Designing a minibinder against bacterial thioredoxin

Target, bacterial thioredoxin: METKEWVGHADDCTFESAVLKTDRPALVDFWAPWCGPCRALAPVLEEIGKAYDGRANVIKVNVDESPKTAANYGVQSIPTLLFIREGKVRETLVGLTTKDKLAALIDRNLPE

Starting binder: GEFEEILRLIERFRGEENLSARFKLFRLIRERIREYGISEEERREVEELLREVKERDNMPEKFYERMLRTLFSQ

Here is the predicted structure of the unmutated complex.
């Protein structure tokens, strides 16, 4: 069965527990169904989630369903990616990107 | 009227290529629908207009349905 995803989801109710109160760093993707580049990014995020399993979580937040979280982080465009470690935004990337750029972003912000 | 404003916003959303502006337009459309309310017939008209967006963007049916649920929910 190949329906298992390496990418999690959070909303206004679960963001704190899924992203802020975890010991594991998170790459957070703000997206929406009507955003073409966001949909194009999805397979890249799956690859990253698999490559960094156990070291960083990949979490998607639908901005239409979670407006408070989007507002709290000042999201004004999508896709927007945040790398969050120890409850703090370490890096922000706006717009479509590549697996290599995301891997480099994660690597420079992981401990060690 | 109020419904015509919603239709004009959807037309702007459909043609908007700047994703930041498009993001703000979607939130505004949702806000106006919630504020004014729309009839079942008016909702179907909105759905038809947004189906053109779905086709233009090659949006899968499941994402189109999710977009509509969010737009008309709460």
């Amino acid at each position: 069965m190949e329906t298992k995803e390496w990418v999690g989801h959070a909303d206004d109710c679960t963001f704190e527990s899924a992203v802020l109160k975890t010991d594991r760093p998170a790459l957070v993707d703000f997206w929406a169904p009507w955003c073409g580049p966001c949909r194009a990014l999805a397979p890249v995020l799956e690859e990253i989630g698999k490559a960094y399993d156990g070291r960083a979580n990949v979490i998607k937040v639908n901005v239409d369903e979670s407006p408070k979280t989007a507002a709290n982080y000042g999201v004004q465009s999508i896709p927007t990616l945040l790398f969050i470690r120890e409850g703090k935004v370490r890096e922000t990337l706006v717009g479509l990107t590549t697996k290599d750029k995301l891997a480099a972003l994660i690597d420079r912000n992981l401990p060690e | 009227g109020e419904f015509e404003e919603i239709l004009r916003l959807i037309e702007r959303f459909r043609g908007e290529e700047n994703l930041s502006a498009r993001f703000k337009l979607f939130r505004l459309i949702r806000e106006r629908i919630r504020e004014y309310g729309i009839s079942e017939e008016e909702r179907r008209e909105v759905e038809e207009l947004l189906r053109e967006v779905k086709e233009r963007d090659n949006m899968p049916e499941k994402f189109y349905e999710r977009m509509l649920r969010t737009l008309f929910s709460q």

All structures here are computed, and every outcome is a prediction drawn from their interfaces rather than a measurement.

Mutant 1. F26V alters helix 2 of the starting binder, our first reference, where Phe26 lies against the target's Trp34 and Asp64. The result is a predicted loss. The mutant cannot be placed reliably on the target, perhaps because the short, branched valine does not reach Trp34.

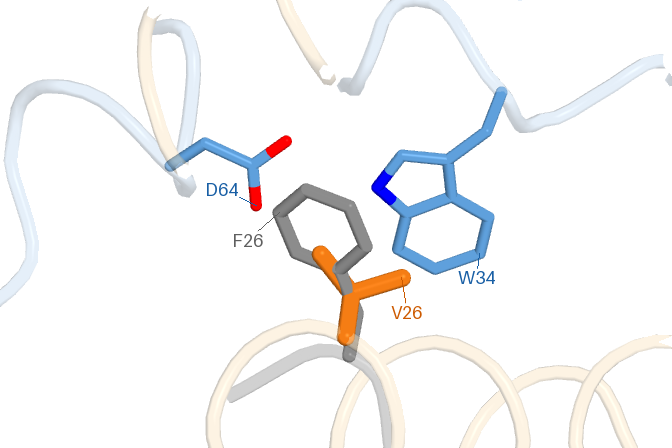
F26V laid onto the reference pose near Trp34 and Asp64, with the old side chain in gray, the new one in orange and target residues in blue. In every panel, a dashed line is a polar contact in that particular model; the description keeps to bonds found in a majority of the models.

Mutant 2. F63Y adds a hydroxyl to a helix 4 ring that contacts the target's Trp31, Pro33 and Arg39. This brings a predicted gain and becomes the reference. Tyr63 keeps the same partners. A polar tip may suit the neighborhood of Arg39, although no new hydrogen bond appears to explain the gain.

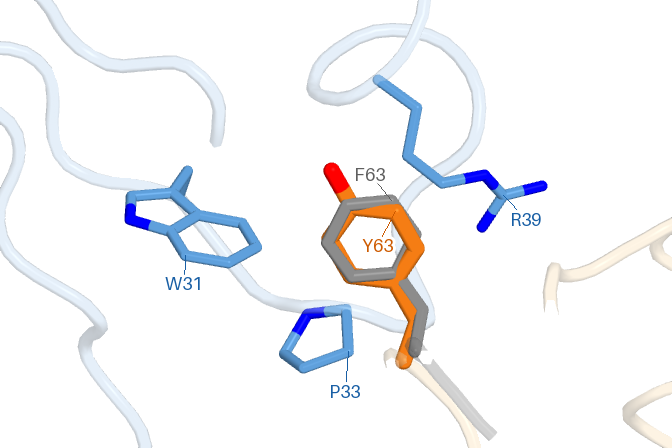
F63Y with target residues Trp31, Pro33 and Arg39.

Mutant 3. In helix 2, F23L replaces a ring resting on the target's Trp34, Val63 and Gln76. The predicted gain is large, so Leu23 is carried forward. It touches only Trp34, so added contact is not the explanation. A smaller hydrophobic side chain may let the helix sit more comfortably.

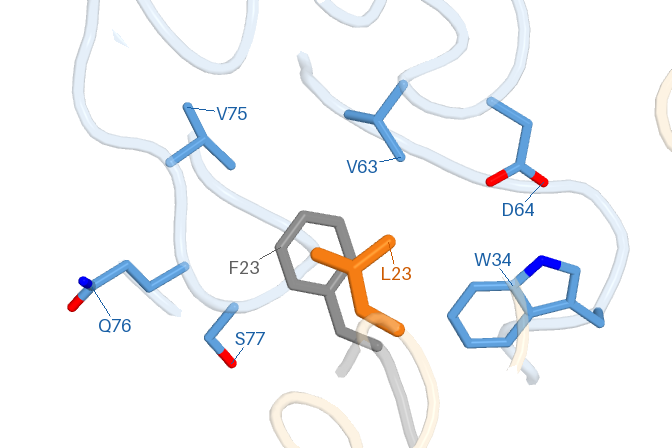
F23L with target residues Trp34, Val63, Asp64, Val75, Gln76 and Ser77.

Mutant 4. F13E puts an acid in helix 1, where Phe13 meets the target's Trp34. A large predicted loss follows. No dependable binding arrangement emerges, probably because a flexible, charged side chain cannot replace the nonpolar face that phenylalanine offers to tryptophan.

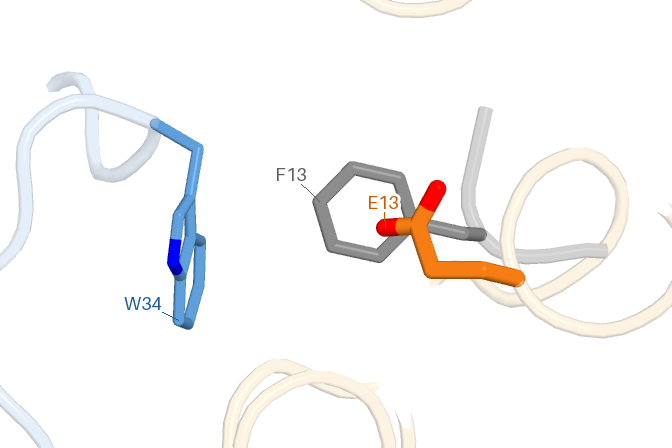
F13E with the target's Trp34.

Mutant 5. F26L tries leucine at the helix 2 position whose ring touches the target's Trp34 and Asp64. The mutant suffers a large predicted loss. As with valine, its placement is uncertain. Hydrophobicity alone seems insufficient here, and reach and shape probably matter too.

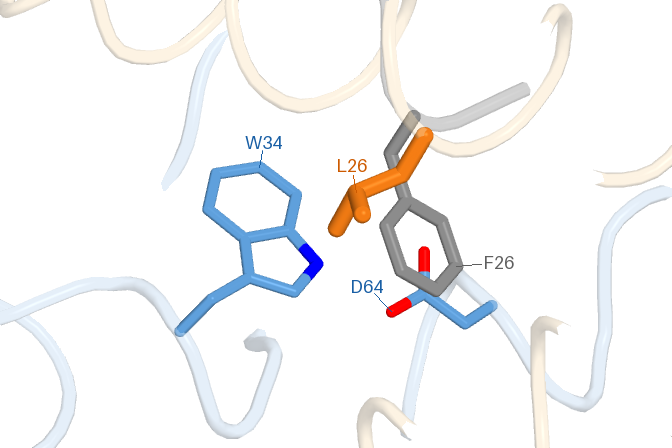
F26L laid onto the reference pose, with target residues Trp34 and Asp64.

Mutant 6. P60Y changes the loop before helix 4, where Pro60 sits against the target's Arg39. We see a large predicted loss. Tyr60 makes no consistent contact with the target. Proline restricts the backbone, so its removal may cost both a contact and the shape of the loop.

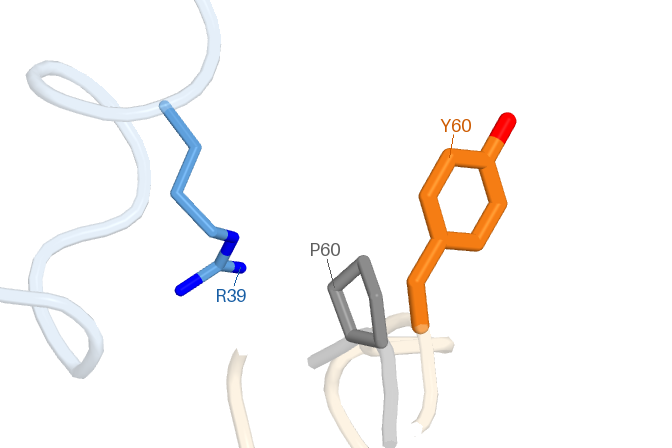
P60Y with the target's Arg39.

Mutant 7. In the same loop, M59D replaces a methionine that spans the target's Trp34 and Arg39. The predicted loss is large. Asp59 forms a salt bridge with Arg39 but leaves Trp34, while the binder's Pro60 loses its contact with Arg39 and Asp57 loses its backbone hydrogen bond to it. The charge pair apparently cannot repay the lost packing.

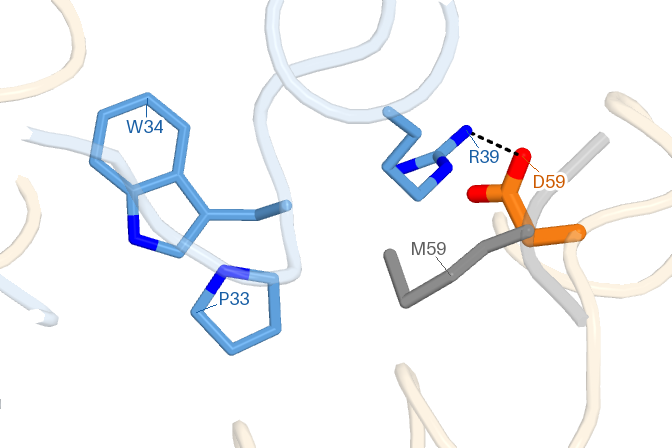
M59D with target residues Pro33, Trp34 and Arg39.

Mutant 8. R66F removes a helix 4 arginine that lies along the target's Trp31 and Pro33 and forms a salt bridge with its Glu65. This produces a large predicted loss. Phe66 retains only Pro33. A rigid ring seems a poor substitute for a flexible chain with a polar end at this partly polar site.

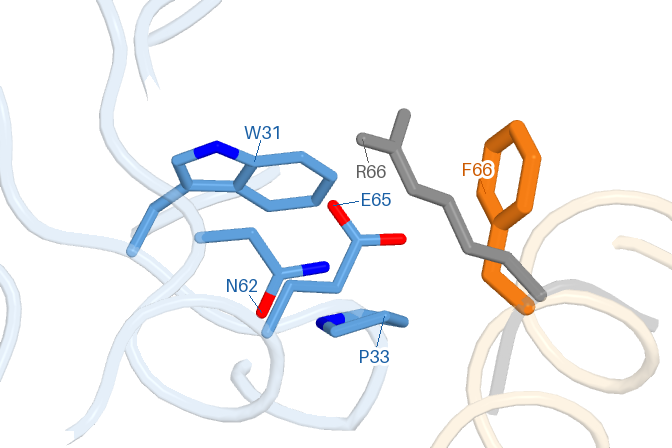
R66F with target residues Trp31, Pro33, Asn62 and Glu65.

Mutant 9. F26M+R66E changes both Phe26, on the target's Trp34 and Asp64, and Arg66, on its Trp31, Pro33 and Glu65. The pair gives a predicted gain and becomes the reference. Met26 touches only Trp34. Glu66 keeps Trp31 and Pro33 and hydrogen bonds to the target's Asn62, despite the like charge of Glu65 nearby. Elsewhere in the binder, Leu23 reaches Gln76, Met67 reaches Pro33 and Arg27 bonds to the Val75 backbone, while Arg22 and Asp57 lose their hydrogen bonds to Trp34 and Arg39. The interface seems to resettle, and neither mutation can be credited alone.

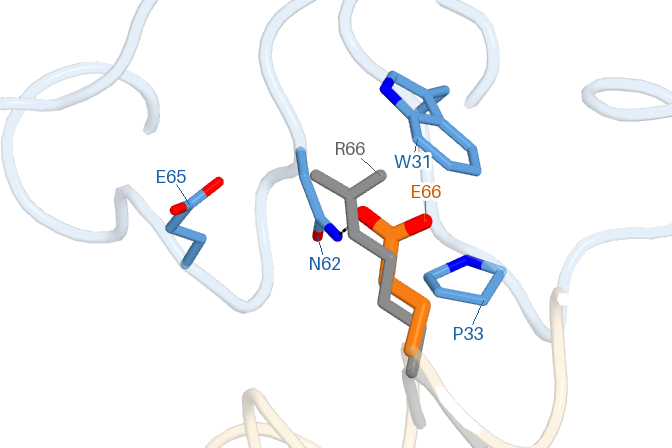
R66E with target residues Trp31, Pro33, Asn62 and Glu65.

Mutant 10. M59Y offers an aromatic ring in place of the loop methionine on the target's Trp34 and Arg39. The outcome is a large predicted loss. Tyr59 touches both residues, but the binder's Pro60 comes away from Arg39. The stiffer, bulkier side chain may displace the loop.

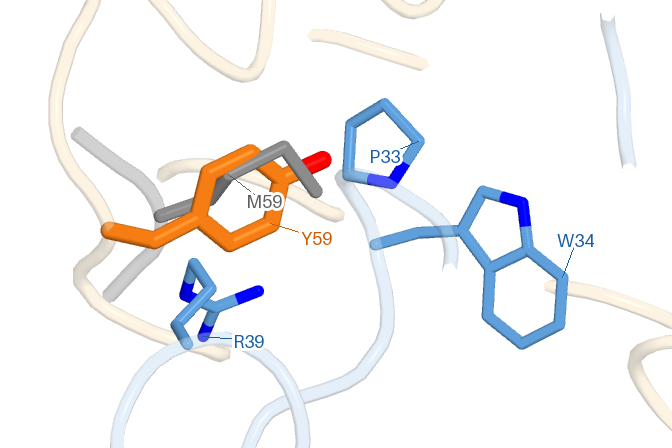
M59Y with target residues Pro33, Trp34 and Arg39.

Mutant 11. L25I+T70R alters Leu25 in helix 2, which has no regular target contact, and Thr70 in helix 4, which touches the target's Asp64 and Glu65. Together they give a predicted loss. Ile25 stays out of the interface. Arg70 keeps both contacts and forms a salt bridge with Glu65, but the binder's Arg69 loses its own bridge to that residue. The new pairing may merely displace the old.

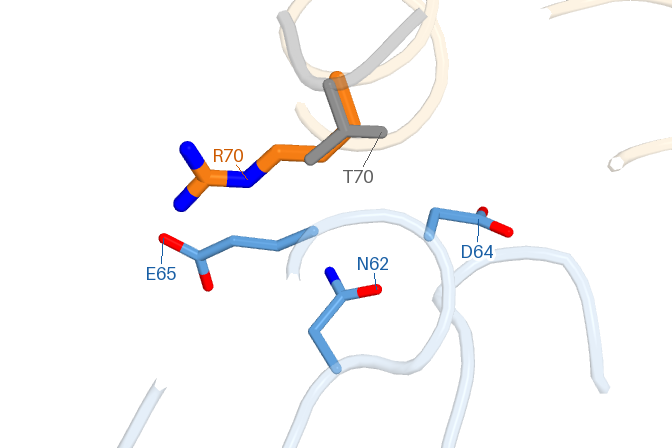
T70R with target residues Asn62, Asp64 and Glu65.

Mutant 12. L19Q+T70R combines the same replacement of Thr70, beside the target's Asp64 and Glu65, with a change to Leu19 in helix 2, which covers its Cys35 and Pro37. Again there is a predicted loss. Gln19 keeps only Pro37, and Arg70 again takes Glu65 from Arg69. The binder's Ser20 picks up Ser77 and Arg22 regains its bond to the Trp34 backbone, without making up the difference. A polar amide may suit this nonpolar patch poorly, but either mutation could be responsible.

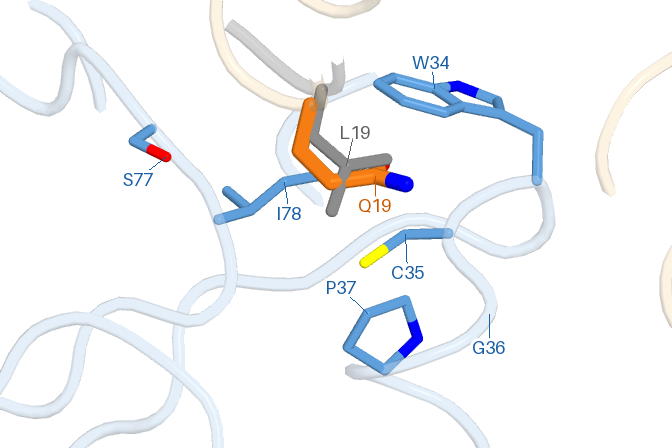
L19Q with target residues Trp34, Cys35, Gly36, Pro37, Ser77 and Ile78.

Mutant 13. F13I+R27E replaces the helix 1 ring on the target's Trp34 and the helix 2 arginine bonded to its Val75 backbone. A large predicted loss results. The mutant finds no trustworthy position on the target. Isoleucine lacks a flat face, and glutamate cannot donate a hydrogen bond to a backbone carbonyl, so both are plausible causes.

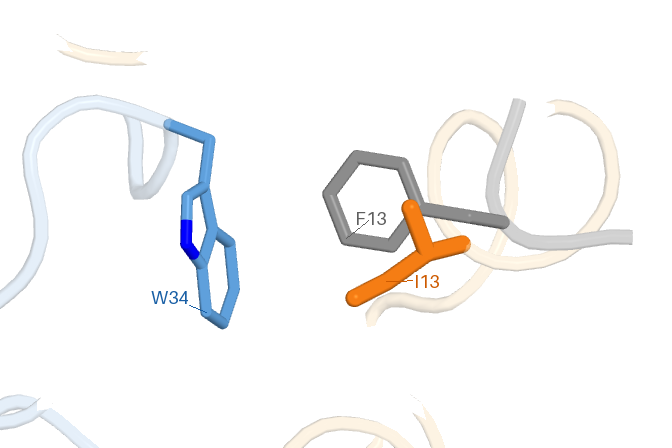
F13I laid onto the reference pose, with the target's Trp34.

Mutant 14. In helix 2, L25F+M26F enlarges the noncontacting Leu25 and returns Met26, which touches the target's Trp34, to phenylalanine. The combination shows a large predicted loss. Phe25 stays clear of the target and Phe26 touches Trp34 and Asp64, but the binder's Arg27 loses its bond to Val75. Two neighboring rings may shift the helix, though their effects cannot be separated.

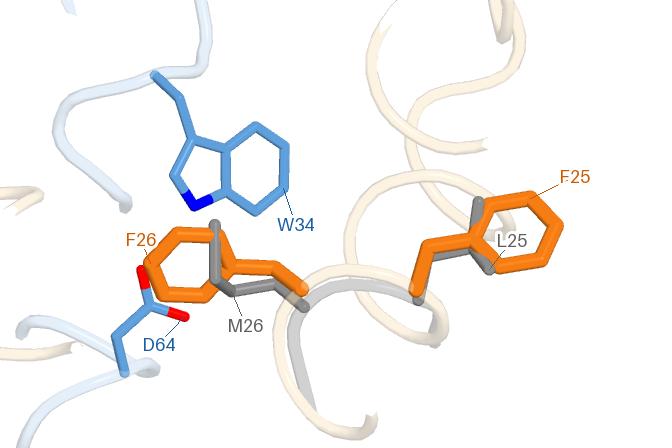
M26F and L25F with target residues Trp34 and Asp64.

Mutant 15. F13W+E66T enlarges the helix 1 ring on the target's Trp34 and shortens Glu66, which touches its Trp31 and Pro33 and bonds to Asn62. This is a predicted loss. Trp13 still meets Trp34, but Thr66 keeps only Pro33. The binder's Arg30 also loses its bond to the Asp64 backbone, and Pro60 leaves Arg39. Threonine may be too short, or tryptophan too bulky.

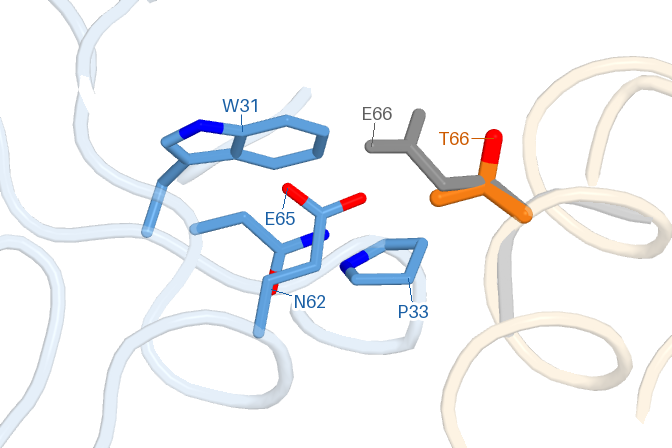
E66T with target residues Trp31, Pro33, Asn62 and Glu65.

Mutant 16. L25I is now made alone, at the helix 2 position without a regular target partner. The prediction is essentially unchanged, and the reference stays. Ile25 remains out of contact. The binder's Arg27 loses its bond to Val75 and Glu66 leaves Trp31, so neither contact seems indispensable. The result also points to T70R as the likely cause of the loss in mutant 11.

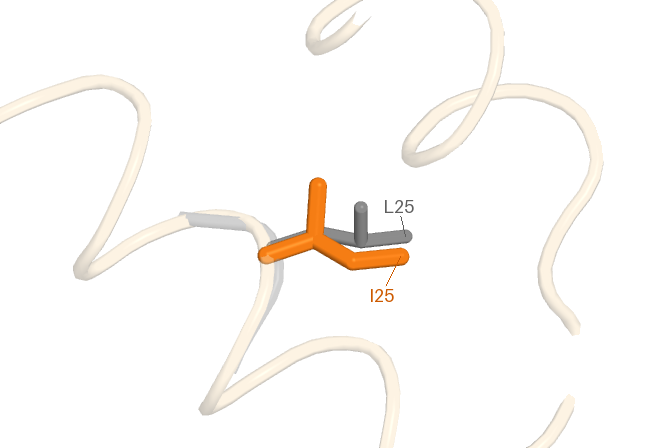
L25I, with no target residue close enough to be drawn.

Mutant 17. R22K+M59F changes Arg22 in helix 2, which lies on the target's Trp34, and the loop's Met59, which touches Trp34 and Arg39. The pair incurs a large predicted loss. Both new residues keep those partners, yet the binder's Arg27 and Arg30 lose their hydrogen bonds to the target backbone and Pro60 leaves Arg39. The resemblance to M59Y suggests that a ring disturbs the loop, although Lys22 may contribute.

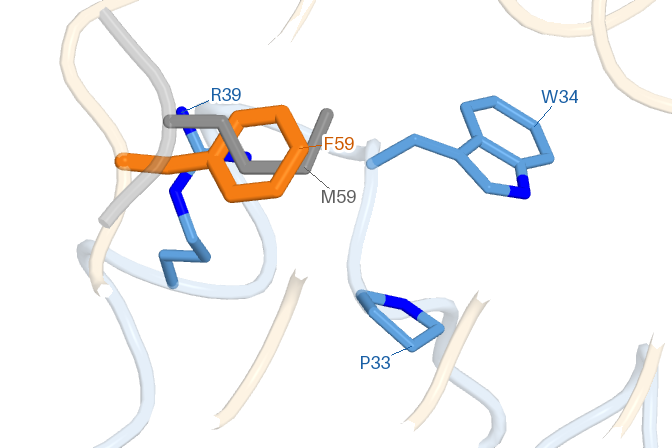
M59F with target residues Pro33, Trp34 and Arg39.

Mutant 18. E4R reverses the charge of Glu4 in helix 1, which has no lasting contact with the target. There is no appreciable predicted gain or loss, and the reference is kept. Arg4 makes no lasting contact either, so this charge probably matters little to the interface.

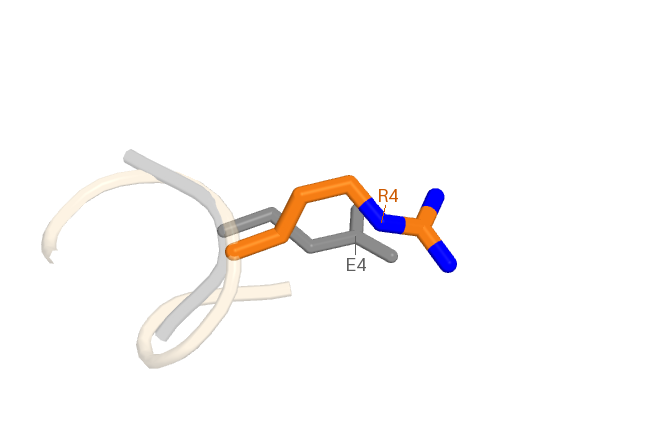
E4R, with no target residue close enough to be drawn.

The best design overall is mutant 9, which carries F23L+F26M+F63Y+R66E. It shows a large predicted gain over the starting binder, and its interface is modelled with confidence.

Final binder: GEFEEILRLIERFRGEENLSARLKLMRLIRERIREYGISEEERREVEELLREVKERDNMPEKYYEEMLRTLFSQ

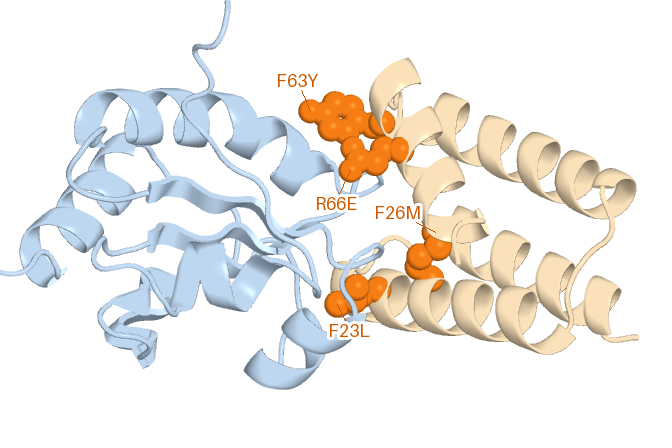
The whole final complex, with the target in pale blue, the binder in pale orange and the side chains that differ from the start as orange spheres.

The predictions favor a binder that surrounds the target's Trp34 with well-fitted, mostly nonpolar side chains: Phe13, Leu23, Met26, Met59 and Met67, together with Arg22. Shape matters as much as hydrophobicity. Position 13 does best with phenylalanine, position 23 prefers leucine to a ring, and position 26 accepts methionine or phenylalanine but not valine or leucine. Around the target's Arg39, the favored set is a flexible Met59, a compact Pro60 and an aromatic Tyr63, which also covers Trp31 and Pro33.

Toward the edges, the favored design keeps Leu19 on the target's Cys35 and Pro37, and uses Ser20, Arg27 and Arg30 to hydrogen bond to the target backbone. Position 66 appears to want a long polar side chain, with glutamate favored in company with Met26. A small Thr70 leaves the target's Glu65 to the binder's Arg69.

The predictions argue against an acid at 13 or 59 and against aromatic rings at 59, 60 or 66. They also discourage adding a salt bridge at the expense of existing packing or another bridge. Away from the interface, E4R and L25I offer no predicted benefit.